Editing an antibody against a stress-response A/B barrel protein

The target is a stress-response A/B barrel domain-containing protein from the Terrabacteria group: MIVHIVLFKWTEEATPEAIAGALEGLGQLKAKIPGIIDLSCGTNFSERSQGFQHGLVVKFTDKTALEAYTPHPDHQAVVQNLIKPILAEILAVDYEV

The starting binder is an antibody Fv: VH: QVQLVQSGAEVKKPGASVKVSCKASGYSSTKLEINWMRQAPGQGLEWMGWISHIFRMITYADKFQGRVTFTLDTSISTAYMELSRLRSDDTAVYYCARDEPPRYNPFDYWGQGTLVTVSS VL: DVVMTQSPLSLPVTLGQPASISCRSSQSLLKFGGNDLLHWYLQKPGQSPQLLIYLASRRASGVPDRFSGSGSGTDFTLKISRVEAEDVGVYYCMQSIQGPYTFGQGTKLEIK

Predicted complex (target, then binder):
């Protein structure tokens, strides 16, 4: 099982509505992309956030599923249309369990 | 100072391939995101797609899917566009442009352009 | 694909006079938070395109204030309050609301 963790830092121009749209788009991916065991995203309430405002955790069946997810058309649409426009910084962690 | 420098003009025969380079300077190679456009003589601009190191993603416009390949070499901050099975209507100036996060940013810095001529 | 339509396609202007270029999209370019994802470029003769206006109305760095952008949704306008000789070239609008990103046909501005 692969755990894919992503932290998002949004721009000052990002509105609450734009952020909510991006998170909703991410949330819909579980139903659209095979090989996702579980997907969650939410607000970072940690005092040690370093300015990262939201997190995403995606659990995949295996590395092949993660590799298929990255170029998947539905994932690319969310990134290009919803995330990239409001993104200041991203940090990703991938590990196997 | 952000700068994009492209490789020189090329003359190709139909059926050949061309590979255009785009060297970025003045910002971190870990932020390298490059869009590719072309402009046929006397015509408008056409988006071909983009490649992002940040997102580890490549998107090709449907028109070019299967004929174009984008690559990055982050060690030298250089993007490449390779177009295969060239036709005479692929004659154009090819541009790379930066897509600066964090917004729906237009292309704020462009390379100087690379003329590719496809003729028999 | 989003179709971008410019008018006029040819714009001869007397030096010092105002100019106006229209851009219409086949769908709304208005995104969450009230930003219109419409951008304007100038391609001077023999040069690469350069960004003039982004997000419909914001001037890019170094662009003179005689350039202004307006409009929302599907209808957008670029205005030049007083045309100068250096403004000669082809003007393009571009949408970035969804891929493939698309340009208008271009408007060639020339001095009469």

The site centres on the target's helical residues H75 to I83 and the following loop, K84 to L87, with E13 and G21 nearby. Binder residues carry HC (heavy chain) or LC (light chain) and are numbered sequentially along each chain; unprefixed residues are the target's. All structures and binding effects here are predictions, not experimental results. Each candidate is built from and compared with the reference, the best design so far.

1. HC D99R replaces an aspartate salt-bridged to K84, LC F32G removes a ring lying against G21 and L82, and LC L55F alters a residue without steady contact. The predicted loss is large. No reliable pose emerges, but arginine may repel K84.

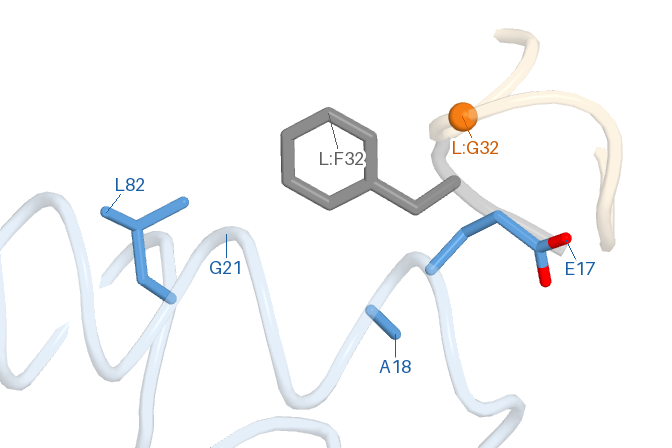
LC F32G, overlaid on the earlier pose near E17, A18, G21 and L82, with the old side chain gray, the new orange and target residues blue. Here and below, any dashes link polar atoms that lie close in one sampled model; the text goes by what most predictions agree on, which may be fewer bonds.

2. LC G33P replaces a glycine grazing T15, while LC L55D puts a charge where leucine makes no steady contact. The candidate ranks higher, and both edits enter the reference. Neither new residue holds the target, and LC F32 leaves G21, so the contacts do not explain the gain.

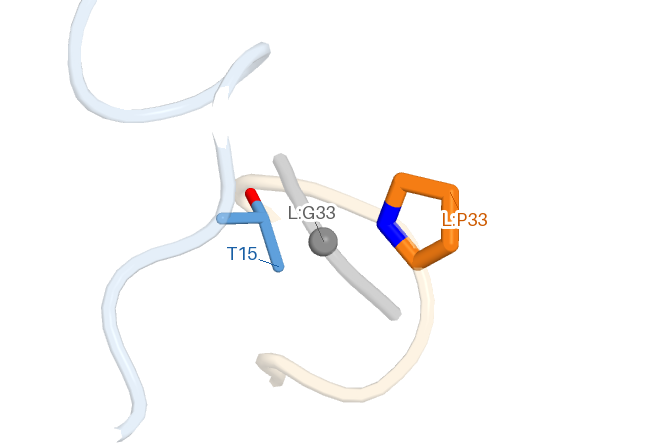
LC G33P beside T15.

3. HC I58P changes a residue whose backbone hydrogen-bonds to Q76, and LC K31F removes a hydrogen bond to the N81 backbone. By the model, this candidate is far less likely to bind. Its placement is uncertain, and neither edit can be blamed alone.

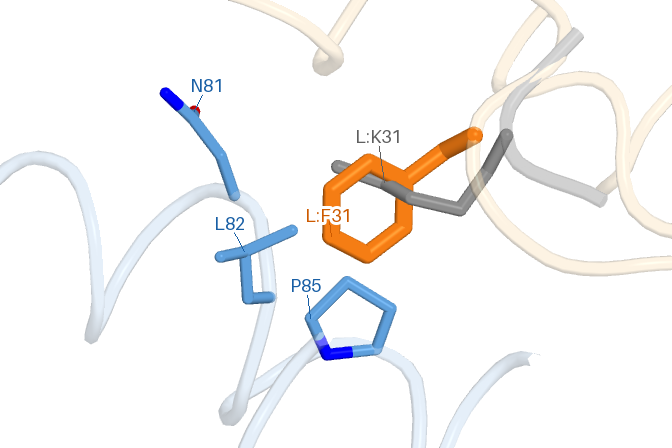
LC K31F, overlaid on the earlier pose near N81, L82 and P85.

4. HC I58P, at the Q76 backbone bond again, now comes with LC P33G, which reverts a proline lacking steady contact. The pair ranks far lower. There is no dependable pose, though the edit shared with candidate 3 suggests that proline's rigid backbone suits the present HC loop poorly.

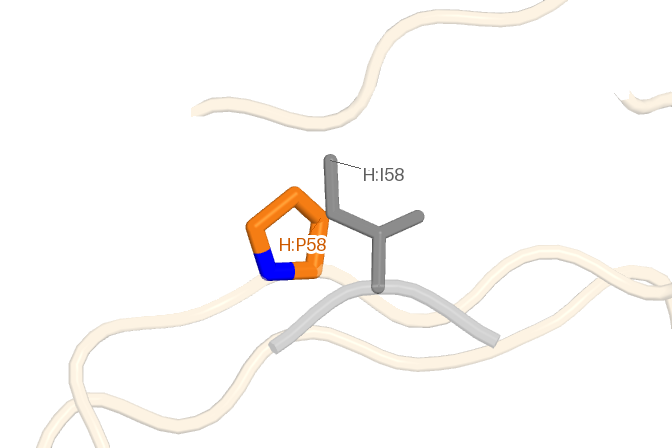
HC I58P, with no target residue close enough to draw.

5. HC D99T removes the K84 salt bridge, HC P102G a contact with A88, and LC K31F the bond to N81; HC R103D reverses a charge skimming E13, K84 and P85. Together they are expected to hurt greatly. The model settles on no pose; leaving K84 without its partner is one plausible cause.

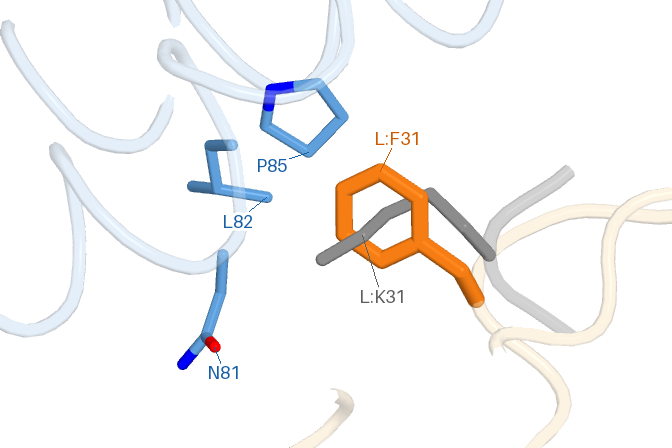
LC K31F near N81, L82 and P85.

6. HC T59I removes a hydrogen bond to Q76, and LC F32L replaces a ring resting on A18. HC E33P changes a residue without steady contact, and LC I97P one brushing N81. The result is far inferior by the score. No trustworthy pose is available, but two new prolines could distort the binding loops.

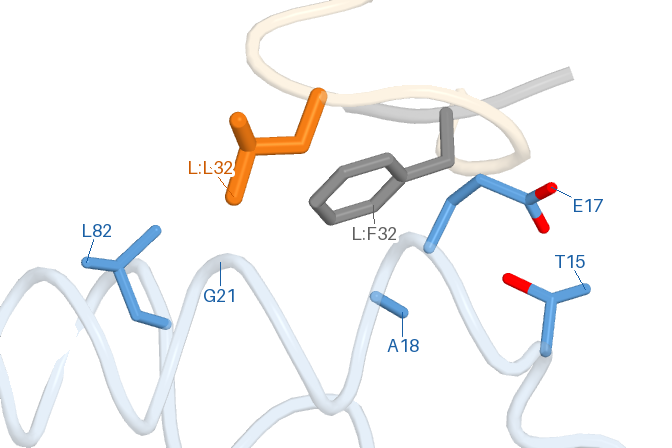
LC F32L, overlaid on the earlier pose near A18, G21 and L82.

7. HC M57R replaces a methionine nestled against H75, Q76 and V79. HC R103Q alters faint contacts with E13, K84 and P85, and LC K31Y replaces the lysine bonded to N81. A large predicted loss follows. The binder cannot be placed reliably; a charge beside nonpolar V79 may contribute.

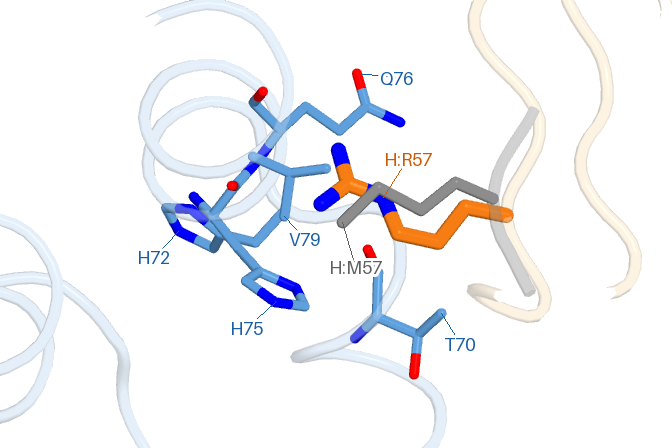
HC M57R, overlaid on the earlier pose near H75, Q76 and V79.

8. HC R56G removes a salt bridge to D94, HC M57G strips the side chain covering H75, Q76 and V79, and LC I97V trims a residue grazing N81. This candidate ranks lower. The valine still grazes N81, the glycines only skim the surface around T70 and Q76, and HC I58 loses its Q76 bond. Lost methionine packing and a looser loop are likely reasons.

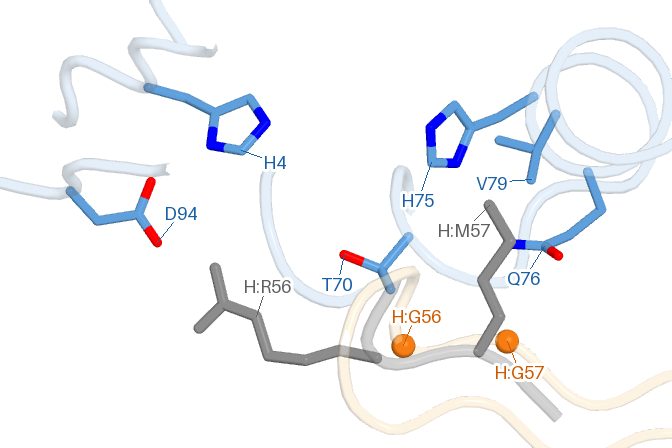
HC M57G and HC R56G near H75, Q76, V79 and D94.

9. HC R56G again gives up the D94 salt bridge, LC K31F gives up the N81 bond, and LC P33G replaces a proline without steady contact. The predicted gain is large, and all three edits pass into the reference. LC F31 lies against A18, L82, P85 and I86, LC F32 regains G21 and L82, and the glycines lightly touch T70 and T15. Covering this nonpolar patch with a ring probably helps, although LC K31F also appears in two losing candidates, so its context seems to matter.

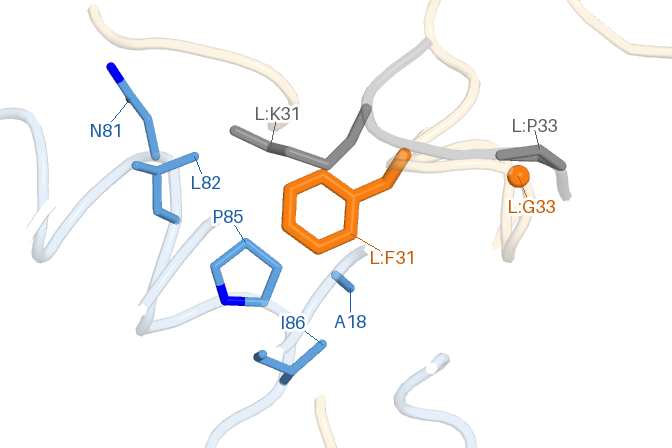
LC K31F and LC P33G near A18, L82, P85 and I86.

10. HC F55V shrinks the residue covering V79, I83, L87 and I90, and LC F31Q puts a polar group at the A18, L82, P85 and I86 patch. HC P102F replaces a proline brushing T11 and L87, and LC Y101M a ring against Q80. The model rates binding far less likely. It offers no firm pose, but removing rings from both nonpolar patches is plausibly costly.

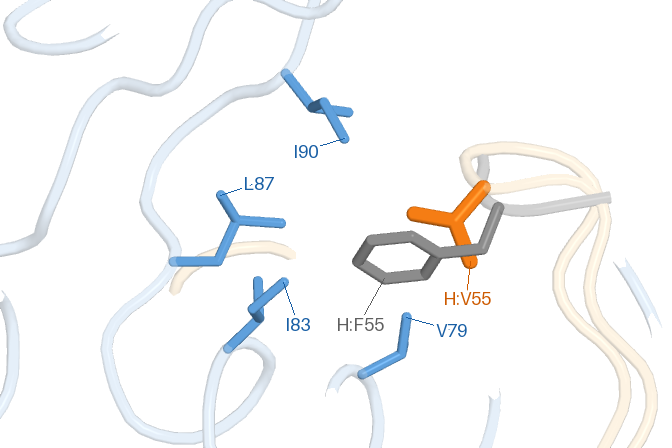
HC F55V, overlaid on the earlier pose near V79, I83, L87 and I90.

11. HC T59K changes a residue skimming Q76 and Q80, and HC P101A one resting on A88. LC F32H replaces a ring against E17, A18, G21 and L82, whose backbone bonds to T15. The edits are expected to hurt. Lysine keeps the light contacts, alanine loses A88, and histidine loses only G21. HC I54 and HC F55 also leave I90 and I83 respectively, suggesting generally looser packing.

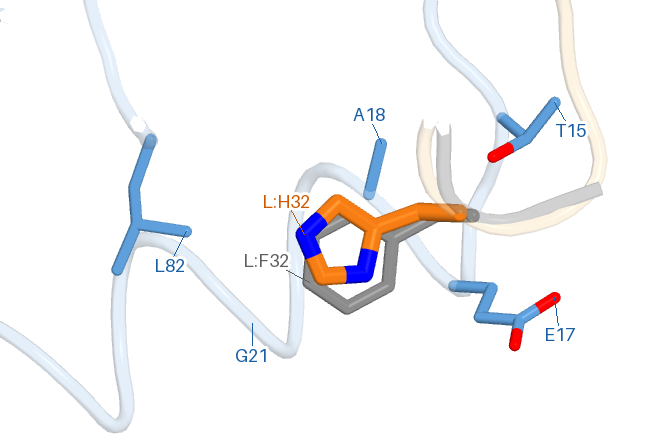
LC F32H near T15, E17, A18, G21 and L82.

12. LC F32K replaces that same ring, HC P102M the proline brushing T11 and L87, and HC N35Q a residue without steady contact. The candidate ranks far lower. Lysine only grazes E17 and A18, methionine A88, and glutamine K84. LC G33 gains a backbone bond to T15, but HC D99 loses K84, HC F55 loses I83 and LC G99 loses N81. The longer glutamine may disturb the salt bridge.

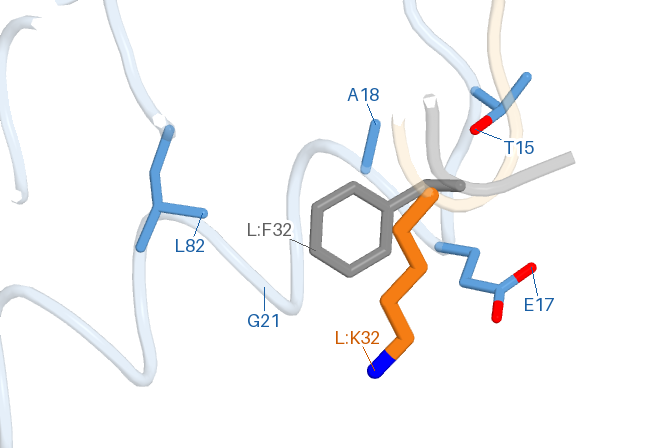
LC F32K near E17, A18, G21 and L82.

13. HC G56Q adds a side chain where glycine grazes T70, LC F32T removes the ring spanning E17, A18, G21 and L82, and LC Y101Q removes the ring against Q80. The score is essentially unchanged, and the reference stays. The new residues make faint contact at most, but fresh hydrogen bonds, from HC T59 to Q80 and the LC G33 backbone to T15, may compensate.

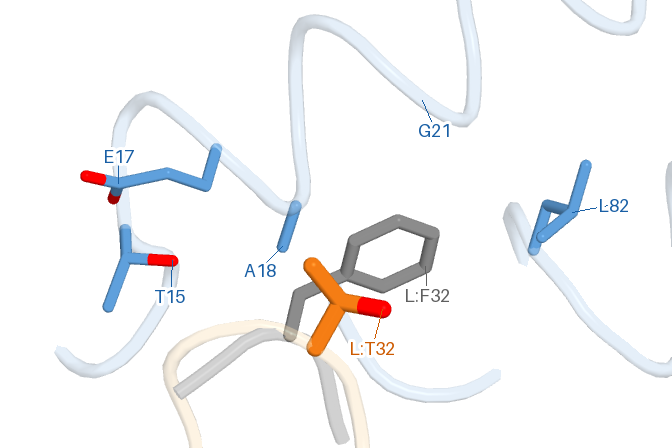
LC F32T near T15, A18 and L82.

14. LC F31T and LC F32K remove both rings around A18 and L82, while LC I97L alters a slight contact with N81. By the score, this is far inferior. Threonine holds nothing steadily, lysine just reaches E24, and leucine still brushes N81. LC G99 loses N81 and LC Y101 loses Q80, suggesting that the rings help seat the whole LC.

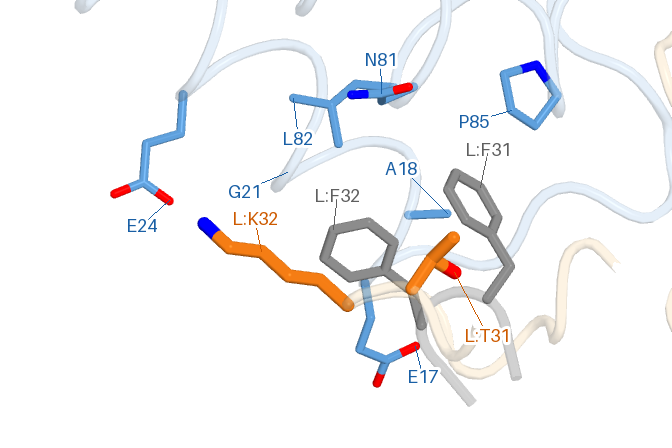
LC F32K and LC F31T near A18, E24, L82 and P85.

15. HC I58P revisits the residue backbone-bonded to Q76. HC P102G, HC R103G and HC Y104R rewrite a loosely engaged stretch: the proline brushes T11 and L87, the arginine holds nothing, and the tyrosine skims K84 and P85. The set is expected to help and joins the reference. HC G102 forms a backbone-to-backbone hydrogen bond with L87, perhaps because glycines let the loop approach, while HC G103 grazes K84 and HC R104 grazes E13. HC M57 trades H75 for T70, and HC T59 settles against Q76. HC P58 keeps the Q76 bond; nearby HC G56, absent from candidates 3 and 4, may accommodate the proline.

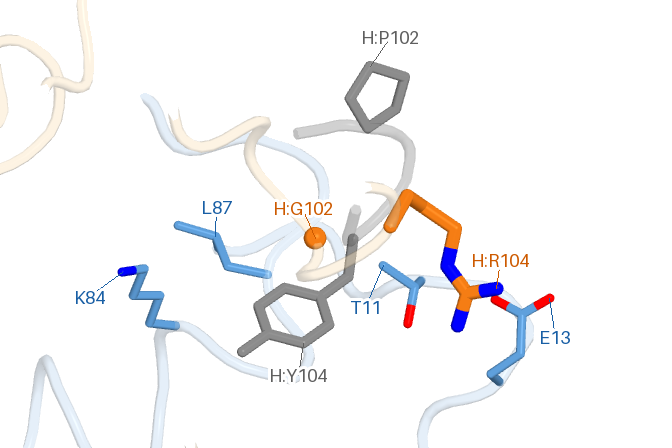
HC P102G and HC Y104R near T11, E13, K84 and L87, with the old binder overlaid on the new pose.

16. HC M57G removes packing against T70, Q76 and V79, HC D99I removes the K84 salt bridge, and HC G102S changes the residue bonded to L87. The outcome is a predicted loss. Glycine makes a backbone bond to Q76, isoleucine holds nothing, and serine rests on P85. HC F55 gains a backbone bond to Q76 but leaves I83, while HC P58 and HC T59 lose Q76. The new contacts apparently cannot replace the old.

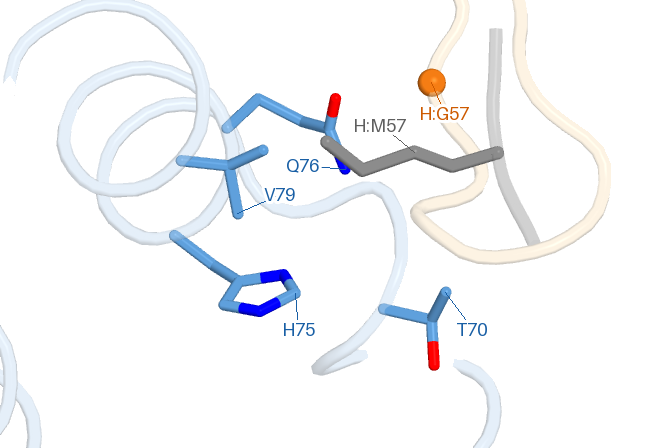
HC M57G near T70, H75, Q76 and V79.

Candidate 15 is the best overall and ranks far above the start. It carries HC R56G, HC I58P, HC P102G, HC R103G, HC Y104R, LC K31F and LC L55D, and its interface is predicted with confidence.

Its sequence is: VH: QVQLVQSGAEVKKPGASVKVSCKASGYSSTKLEINWMRQAPGQGLEWMGWISHIFGMPTYADKFQGRVTFTLDTSISTAYMELSRLRSDDTAVYYCARDEPGGRNPFDYWGQGTLVTVSS VL: DVVMTQSPLSLPVTLGQPASISCRSSQSLLFFGGNDLLHWYLQKPGQSPQLLIYDASRRASGVPDRFSGSGSGTDFTLKISRVEAEDVGVYYCMQSIQGPYTFGQGTKLEIK

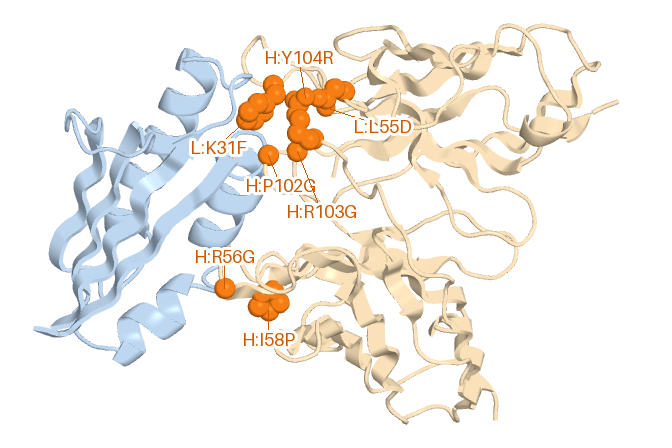
The final complex, with the target pale blue, the binder pale orange and side chains that differ from the start as orange spheres.

The predictions favor a binder that covers two nonpolar patches and pairs with the lysine between them, although no edit is tested alone. Phenylalanine suits LC 31, against A18, L82, P85 and I86, and HC 55, against V79, I83, L87 and I90. HC 57 favors a long, uncharged side chain beside V79. HC D99 supplies the negative charge for K84, with aromatic HC W50 and LC Y101 also meeting Q80 and K84. Glycine at HC 102 appears to allow the backbone bond to L87.

LC 32 packs most broadly as phenylalanine, though threonine is tolerated in one combination. The predictions disfavor combinations that remove the HC D99 charge, shrink HC F55, put glycine or arginine at HC 57, make LC 31 polar or put lysine at LC 32. Loop prolines are best judged together with their neighbours.